A single arginine stands on a helix of the site considered here, a surface of limonene-1,2-epoxide hydrolase from Betaproteobacteria that also takes in a proline-containing loop and the C-terminal tail. The binder is a nanobody, and residues are numbered sequentially along each chain, not by an antibody scheme. All structures and binding effects are computed rather than measured, and may be mistaken.

The target sequence is: MSTELNKQVAREFFRRFDAKDIAGALATMTDDATWWLAGRPEAIPTAGVKTKAQIARVFQAMMDQLKDGLRMEVTGAIAEGDQVALEVVSHGELHNGRTYRNQYHVLVTVRDGKISAVKEYLDTQHVVEVWFTPQT

The starting nanobody is: QLQLVETGGGLVKPGGSLRLSCVVSGFPLIFFIMAWVRQAPGKELEWVSSILSVLGEIYYEDSVKGRFTISTDNAKNTLYLQMSSLKPEDTAVYYCARERPGVRIYDYWGQGTQVTVSS

Structure prediction before any mutation:
């Protein structure tokens, strides 16, 4: 599959996620796909390698905390072989009044026209402050 | 405000059952390791069970396996411990707590609920 087709596959996940179509975004992934989340598990219990079923539950738990989903914009992409590296920005408003705005570098592996692996790098300090620090 | 409130304790005969509840406010429990911890009179704290609901990970102390079931209702932000086949040695104050990953250290606690198993 060409690097341009691989870029399209990777971008399509984020387009569907941006549109609040979480099930559709997950459908771009293989059944055995893995998703690695950056972070120290001491501060971010969801950090590390997740199965597709596990990351699906994480996405749903996040969406439940957000007033109107999570906007996601791919701002750049490069590809080589079966891998795509994406630059992404996000914005969402939480029911608890917090604003989540993050910047990501996402390494996506594509197999047979679907995402088979993701490594997600982002501002983990912001993740802790928004998602894992209790309201006072 | 951050609060963990346990209910459901009481006096029960050996072989009986109780269901403990812990209502959590101040954070969505689905993202965190939640634990039941108990302290019998004159004894140290003893970890009973943990759950990380978002990942489907559940763990039990050996002496309670097959008798106790930990679960959550994430819509109600509530943690449960279903206890059956209760024994006198299960007599303790039971606490709901948030567990730090990788260690048995708890950063938020409830007030506890008394469970007494006696004839």
């Amino acid at each position: 599959m060409s690097t341009e087709l691989n870029k399209q596959v990777a971008r399509e996940f984020f387009r569907r996620f941006d549109a609040k179509d979480i099930a559709g975004a997950l459908a771009t992934m293989t059944d055995d796909a893995t998703w690695w989340l950056a972070g120290r598990p001491e501060a971010i219990p969801t950090a590390g390698v997740k199965t597709k079923a596990q990351i699906a539950r994480v996405f749903q738990a996040m969406m439940d905390q957000l007033k109107d989903g999570l906007r996601m914009e791919v701002t750049g992409a490069i590809a080589e072989g079966d891998q795509v590296a994406l630059e992404v920005v996000s914005h969402g408003e939480l029911h608890n009044g917090r604003t989540y705005r993050n910047q990501y570098h996402v390494l996506v592996t594509v197999r047979d026209g679907k995402i088979s692996a993701v490594k997600e790098y982002l501002d983990t300090q912001h993740v802790v402050e928004v998602w894992f620090t209790p309201q006072t | 405000q951050l609060q963990l409130v346990e209910t459901g304790g009481g006096l029960v005969k050996p072989g009986g059952s109780l269901r403990l509840s812990c209502v959590v406010s101040g954070f969505p429990l689905i993202f965190f390791i939640m634990a039941w911890v108990r302290q019998a009179p004159g004894k140290e704290l003893e970890w009973v069970s943990s759950i990380l609901s978002v990942l489907g990970e559940i763990y039990y102390e050996d002496s309670v396996k097959g008798r106790f079931t930990i679960s959550t209702d994430n819509a109600k932000n509530t943690l449960y411990l279903q206890m059956s086949s209760l024994k006198p040695e299960d007599t303790a104050v039971y606490y709901c707590a948030r567990e730090r990953p990788g260690v048995r250290i708890y950063d938020y606690w409830g007030q506890g609920t008394q469970v007494t198993v006696s004839s």

In the starting model, Val54 and Leu55 of the binder's CDR2 make backbone hydrogen bonds to that arginine, target Arg57. CDR1 lies against target Ala61, Met62, Gln65, Trp131 and Phe132. In CDR3, Pro101 rests on the target loop from Pro41 to Pro45, and Tyr108 meets target Pro134 in the tail.

G26P/L55F/E57Y likely disfavors complex formation, and strongly so. Binder Leu55 originally packs against target Lys50 and Gln54, whereas binder Gly26 and Glu57 only graze the surface. The variant cannot be placed reliably, so its contacts are unknown. An aromatic ring may fit poorly where the leucine sat, but the three substitutions cannot be separated.

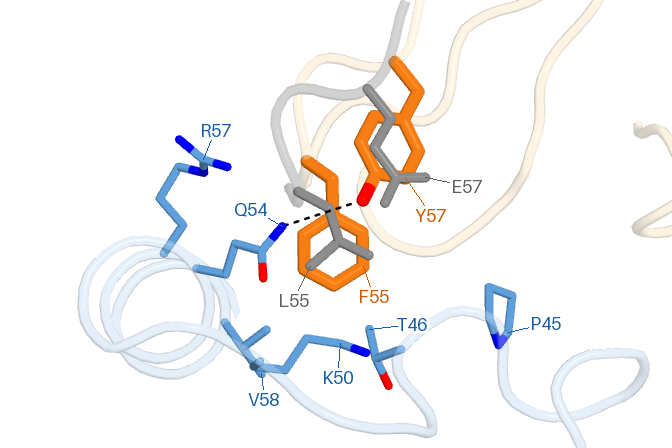
L55F and E57Y are shown near target Lys50, Gln54 and Arg57, with old side chains gray, new ones orange and target residues blue. Only one of the repeated predictions is pictured each time, with dashes for its possible hydrogen bonds; the text goes by what most predictions agree on, which may be fewer bonds.

The I30L/L55Y/E57N variant shows much poorer predicted binding than the starting design. It alters two packing residues, binder Ile30 against target Ala61 and binder Leu55, and again yields no trustworthy model of the complex. Both variants change binder positions 55 and 57, and the closer contact of the leucine makes it the likelier cause.

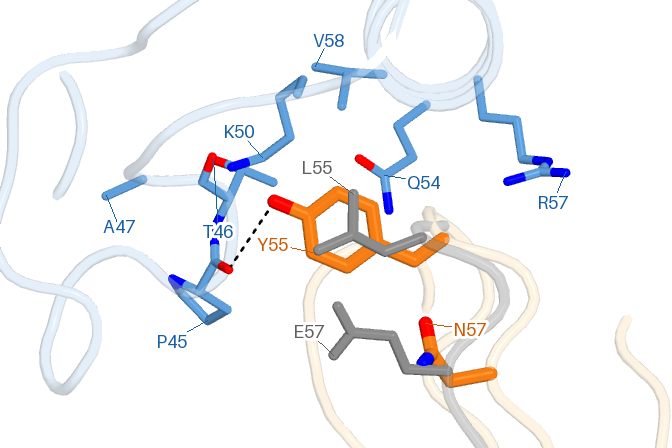
L55Y and E57N are shown beside target Lys50, Gln54 and Arg57.

With G26I/F32I/L55Q, predicted binding moves downward. Binder Ile26 reaches target Pro134, and binder Ile32 keeps the contact with target Phe132. Binder Gln55 retains target Lys50 and the backbone hydrogen bond to Arg57, but no longer lies against target Gln54. A polar amide may cover this patch less well than leucine, although binder Leu2 also leaves the tail. The starting design is retained.

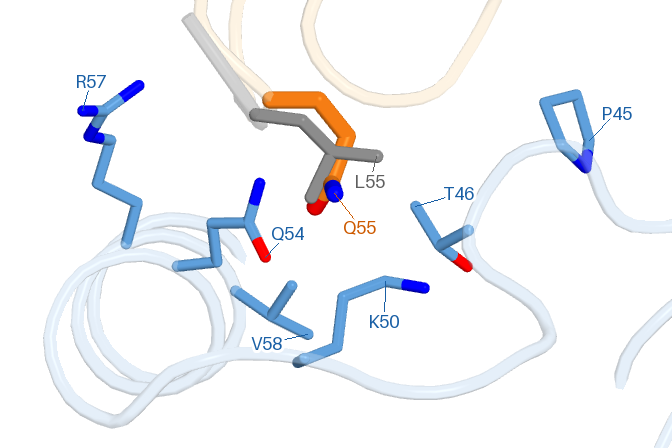
L55Q is shown with target Lys50, Gln54 and Arg57.

F31L/G56E/E99Q/Y106F is predicted to be highly favorable, and the variant becomes the best design so far. Where binder Gly56 hardly reached target Arg57, Glu56 lies along it and forms a salt bridge, although binder Leu55 loses its hydrogen bond to that arginine. Binder Leu31 keeps target Ala61 but gives up Met62, Trp131 and Phe132, while binder Phe32 gains target Pro134. Neither Gln99 nor Phe106 in CDR3 makes a lasting contact. The charge pair is an attractive explanation, but the gain belongs to the four substitutions together.

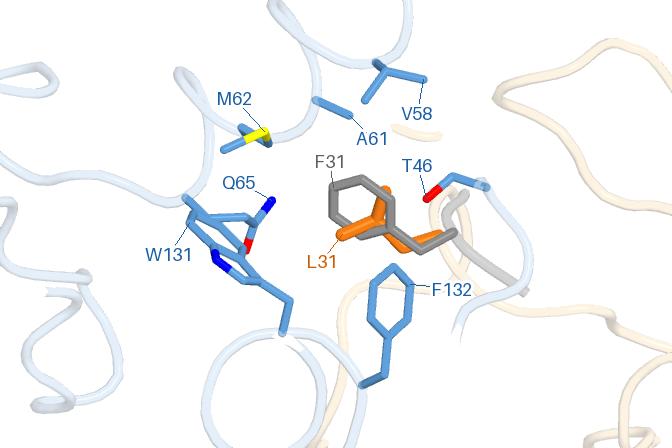
F31L is shown among target Ala61, Met62, Trp131 and Phe132.

If F32S/E56G is introduced, the best design so far is roughly matched in predicted binding, and it stays in place. Binder Ser32 abandons target Phe132 and Pro134, and Gly56 forfeits the salt bridge. In exchange, binder Leu2 meets target Pro134, binder Ile33 meets target Pro45, and binder Leu55 recovers its hydrogen bond. Either these gains compensate, or the ring and the salt bridge matter less than their contacts suggest.

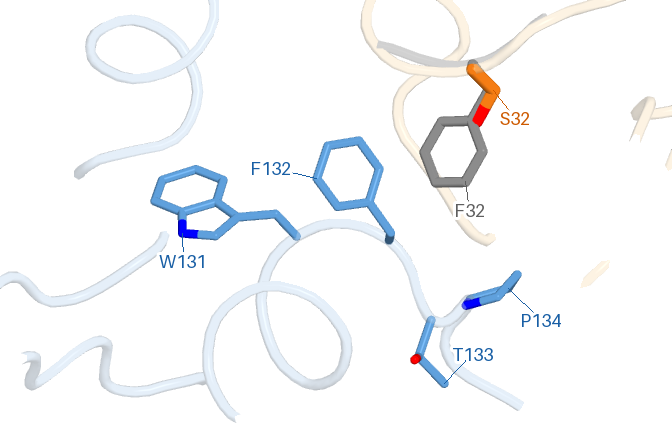
F32S is shown near target Phe132 and Pro134.

F27V/L31V/E56Y likely disfavors complex formation by a wide margin. Binder Val27 still touches target Pro134, but binder Val31 shifts from target Ala61 to Phe132, and binder Tyr56 lies on target Arg57 without pairing its charge. A backbone hydrogen bond between binder Gly26 and target Gln135 also disappears, suggesting that the shorter, branched valines alter how CDR1 sits.

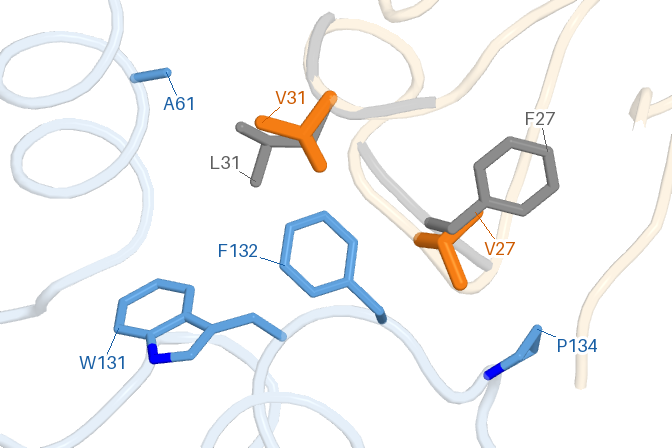
L31V and F27V are shown with target Ala61, Phe132 and Pro134.

The E56Y/Y108I variant shows far poorer binding in the model. Binder Tyr56 trades the salt bridge with target Arg57 for a hydrogen bond, and binder Ile108 loses target Pro134. Aromatic rings stack well on proline, so the removal of Tyr108 may matter as much as the missing charge.

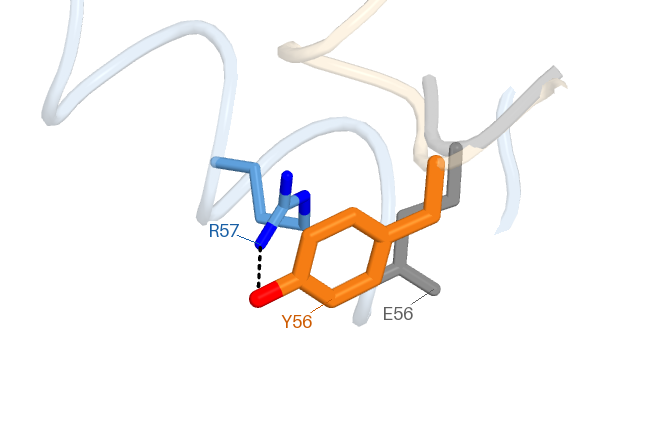
E56Y is shown beside target Arg57.

For F32T/I33L, predicted binding moves in neither direction, and the substitutions are not kept. Binder Thr32 only brushes target Pro45 and Phe132, and position 33 has no persistent contact before or after. Binder Arg98 gains a hydrogen bond to the backbone of target Phe132, and binder Leu2 returns to the tail. Once more, the ring at position 32 appears dispensable.

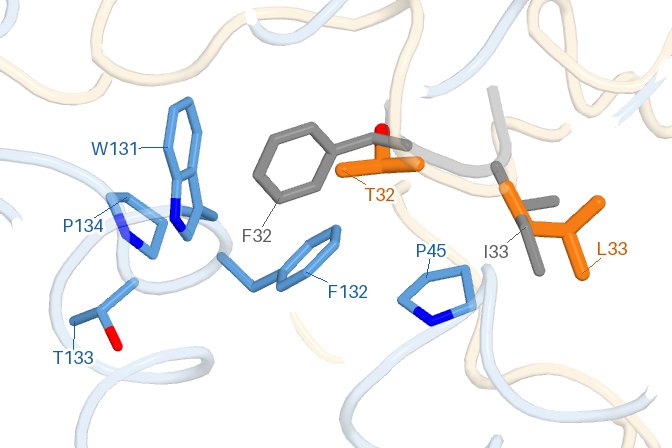
F32T and I33L are shown near target Pro45, Phe132 and Pro134.

F32Y/V54P/L55P/E56D is computed to be highly unfavorable. Three of these substitutions rewrite the CDR2 segment that held target Lys50, Gln54, Arg57 and Val58, and no dependable arrangement of the complex emerges. Proline lacks an amide hydrogen and restricts the backbone, so two in succession could plausibly distort this segment.

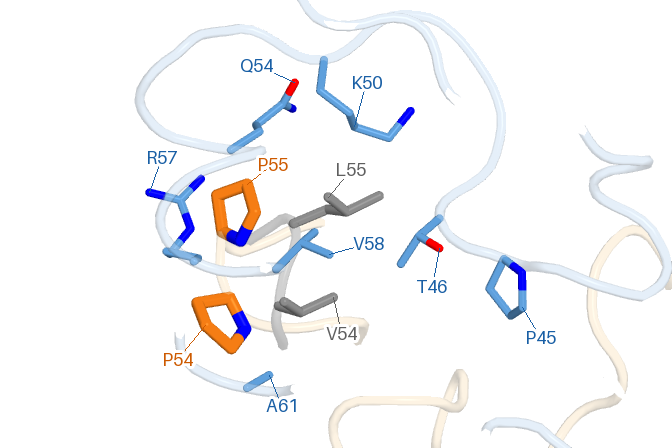
V54P and L55P, laid onto the earlier design's pose, are shown with target Lys50, Gln54, Arg57 and Val58.

If F27Y/F32S/E56D/Y108I is made, the best design so far is expected to remain much the better binder. Binder Tyr27 adds a hydrogen bond to the backbone of target Trp131, Asp56 keeps the salt bridge, and Ile108 here stays on target Pro134. Binder Ser32 loses its contacts, as was tolerated earlier, and Gly26 loses its bond to target Gln135. These mixed changes do not readily explain so large a decline.

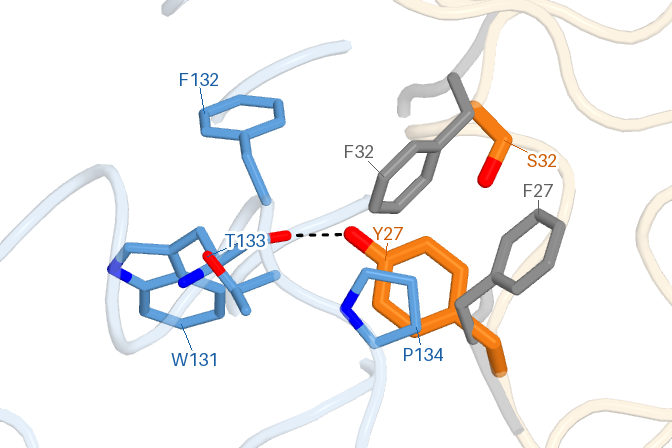
F27Y and F32S are shown with target Trp131, Phe132 and Pro134.

G26I/L55S/P101M likely works strongly against complex formation. Binder Ile26 lacks the backbone bond to target Gln135, binder Ser55 gives up the packing on target Lys50 and Gln54, and binder Met101 keeps target Pro41 and Pro45 but loses Glu42. All three CDRs shed contacts, so the cost may be shared.

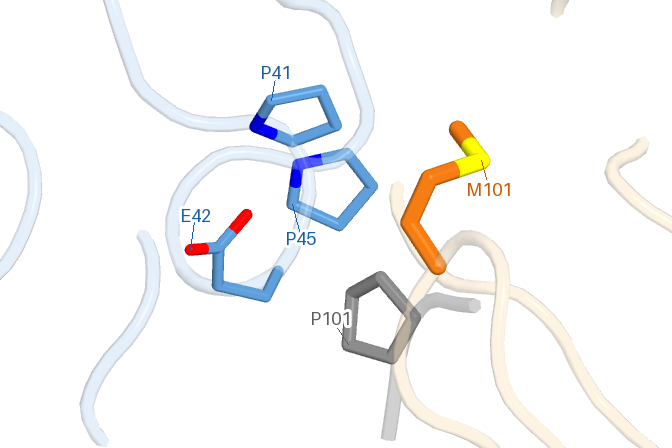
P101M is shown against target Pro41, Glu42 and Pro45.

The F32W/P101V variant shows much weaker predicted binding. Binder Trp32 bridges target Pro45 and Phe132 but leaves Pro134, while binder Val101, like the methionine before it, loses target Glu42. Extra bulk at either position may keep the binder from settling against the target loop.

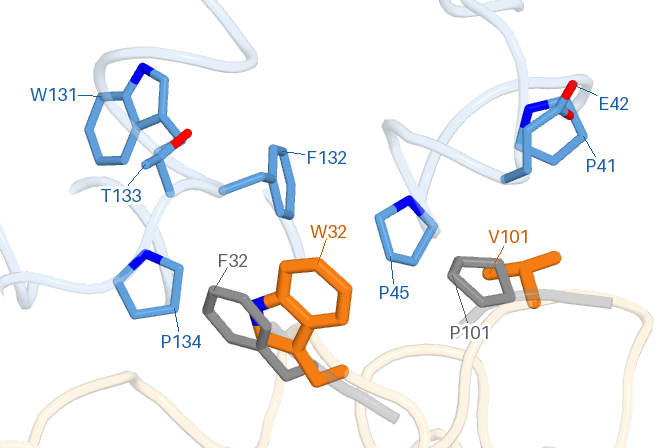
F32W and P101V are shown with target Pro41, Glu42, Pro45 and Phe132.

With F32N/G102R, the direction of predicted binding is upward, and this becomes the best design so far. Binder Asn32 only skims target Phe132, while binder Arg102 reaches target Pro41, where glycine made no stable contact. Binder Leu2, Ile33 and Arg98 gain contacts with target Pro134, Pro45 and the Phe132 backbone, respectively. Similar gains accompanied serine or threonine at position 32 without a net benefit, which points toward Arg102 but does not isolate it.

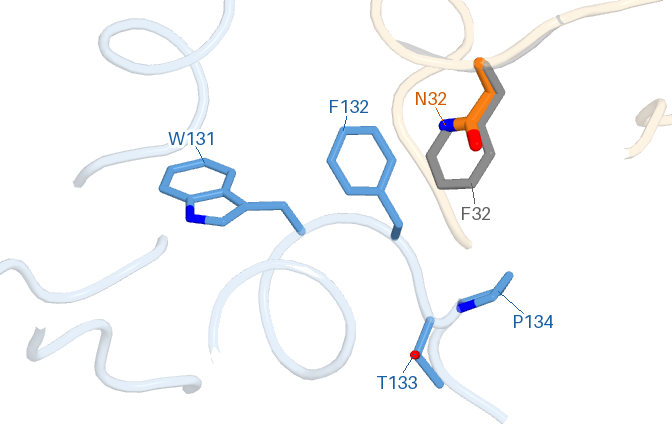
F32N is shown near target Phe132 and Pro134.

L29V/P101A/V103T is predicted to be favorable and is carried forward in turn. Binder Ala101 lies against target Glu42, Ala43 and Pro45, and binder Thr103 adds a contact with Glu42. Between them, Arg102 now hydrogen-bonds to the backbones of target Pro41 and Pro45. Binder Val29, like the leucine it replaces, stays off the interface. Exchanging a rigid proline for a small alanine may let CDR3 pair more closely with the target loop.

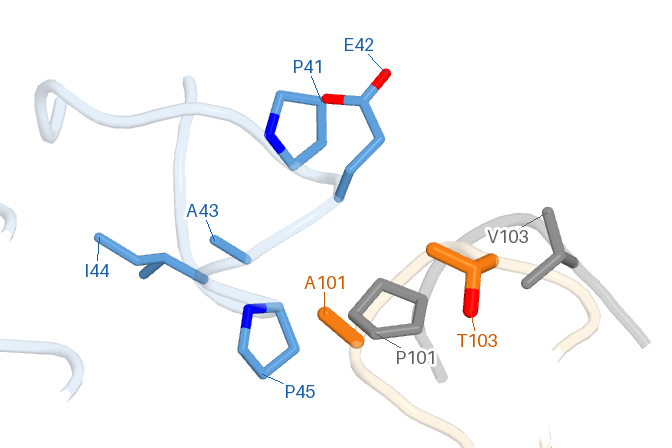
P101A and V103T are shown along the target loop from Pro41 to Pro45.

If L55A/Y108V goes ahead, the best design so far remains by far the better predicted binder. Binder Ala55 makes a backbone hydrogen bond to target Gln54 but loses the leucine's packing, and binder Val108 scarcely reaches target Pro134. Binder Arg102 also stops packing against target Pro45. Both substitutions remove nonpolar surface, which one hydrogen bond probably cannot replace.

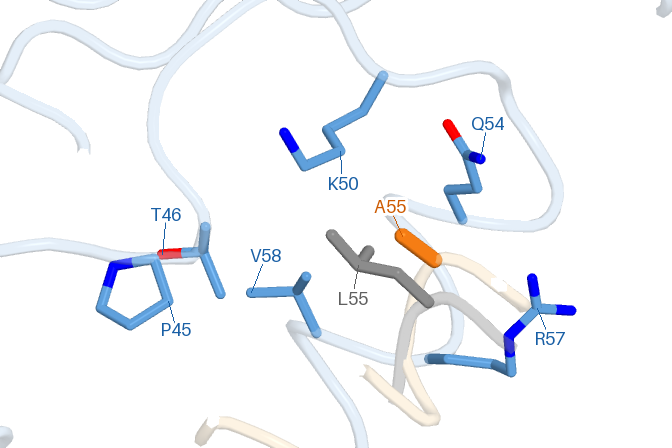
L55A is shown with target Lys50, Gln54 and Arg57.

P28M/R98W likely leaves complex formation about unchanged, and is not adopted. Binder Met28 meets target Gln65 as the proline did. Binder Trp98 keeps target Pro134 but loses the hydrogen bond to Phe132. New contacts from binder Leu2 to the backbone of target Gln135, and from binder Tyr108 to target Thr136, may offset that loss.

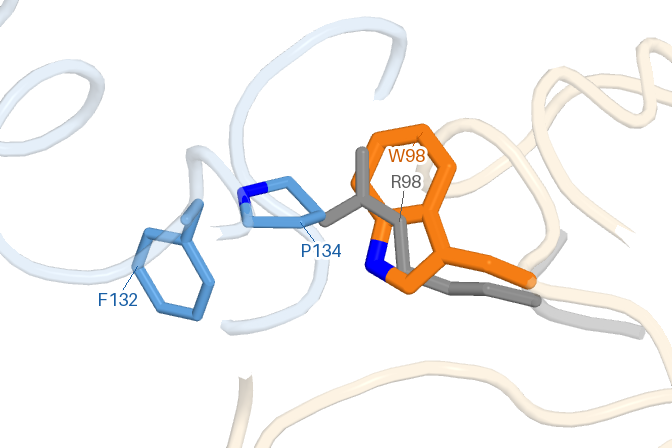
R98W is shown beside target Phe132 and Pro134.

The N32W/E56Y/R98V/A101Y variant shows far poorer computed binding. Binder Trp32 engages the target from Trp131 to Pro134, but Tyr56 loses the salt bridge and Val98 withdraws from the target. Binder Tyr101 touches only target Pro41, and its neighbor Arg102 loses its hydrogen bonds to the loop. A large ring at position 101 may push the two backbones apart.

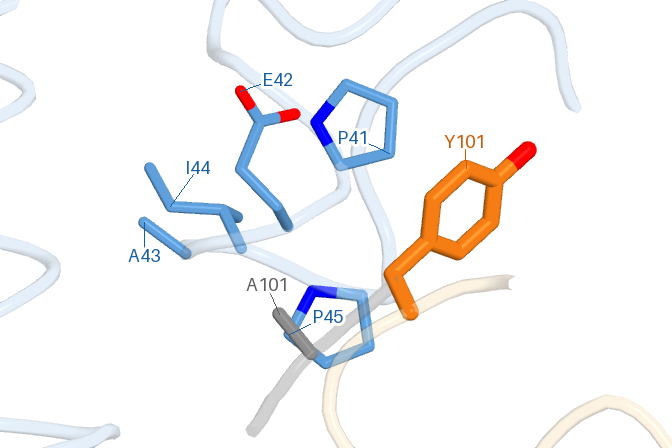
A101Y is shown with target Pro41, Glu42, Ala43 and Pro45.

Under F27L/I33R/R100K/T103R, predicted binding declines. Binder Leu27 preserves the contact with target Pro134, and Lys100, like the arginine before it, only grazes the target loop. Binder Arg33 loosens from target Pro45, binder Arg103 leaves target Glu42, and binder Ala101 loses target Ala43 and Pro45. The added positive charge forms no salt bridge with Glu42 and appears to cost close packing.

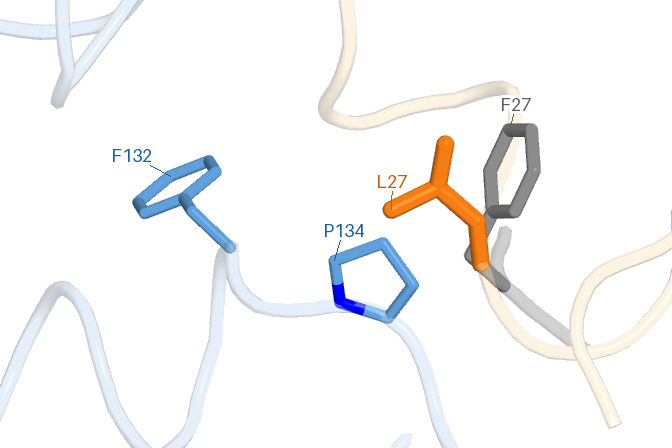
F27L is shown near target Phe132 and Pro134.

The best design overall therefore carries L29V/F31L/F32N/G56E/E99Q/P101A/G102R/V103T/Y106F. It is predicted to bind far better than the starting nanobody, and its interface is modelled with confidence.

Its sequence is: QLQLVETGGGLVKPGGSLRLSCVVSGFPVILNIMAWVRQAPGKELEWVSSILSVLEEIYYEDSVKGRFTISTDNAKNTLYLQMSSLKPEDTAVYYCARQRARTRIFDYWGQGTQVTVSS

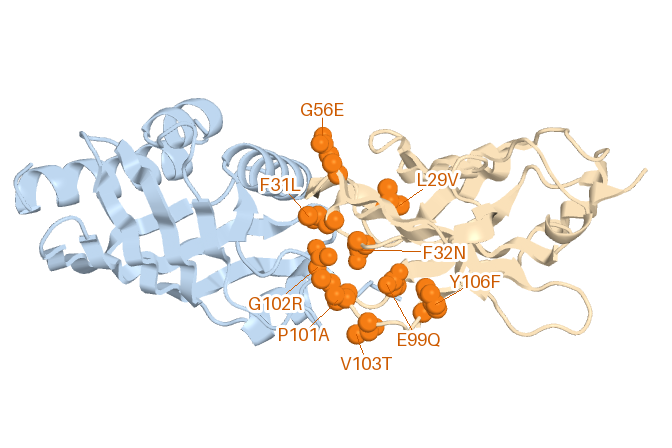
The final complex is shown with the target pale blue, the binder pale orange and the side chains that differ from the start as orange spheres.

The predictions favor a binder that holds three parts of this target at once, although no substitution was examined alone. On the helix, they favor aliphatic side chains: binder Ile30 and Leu31 against target Ala61, binder Val54 against target Arg57 and Val58, and binder Leu55 against target Lys50 and Gln54. Every variant that replaces Leu55 fares worse. Binder Glu56 complements target Arg57, though one variant with glycine there holds level, while those with tyrosine or aspartate all fall well behind.

At the target loop from Pro41 to Pro45, the preference is for close backbone contact, with a small alanine at binder position 101, followed by Arg102 and Thr103, and with binder Ile33 and Leu52 covering target Pro45. At the tail, binder Leu2, Phe27, Arg98 and Tyr108 surround target Pro134, and a small polar residue suffices at binder position 32. The predictions argue against bulk at binder position 101, tryptophan at 32, prolines at 54 and 55, and an aliphatic replacement for the ring at 108.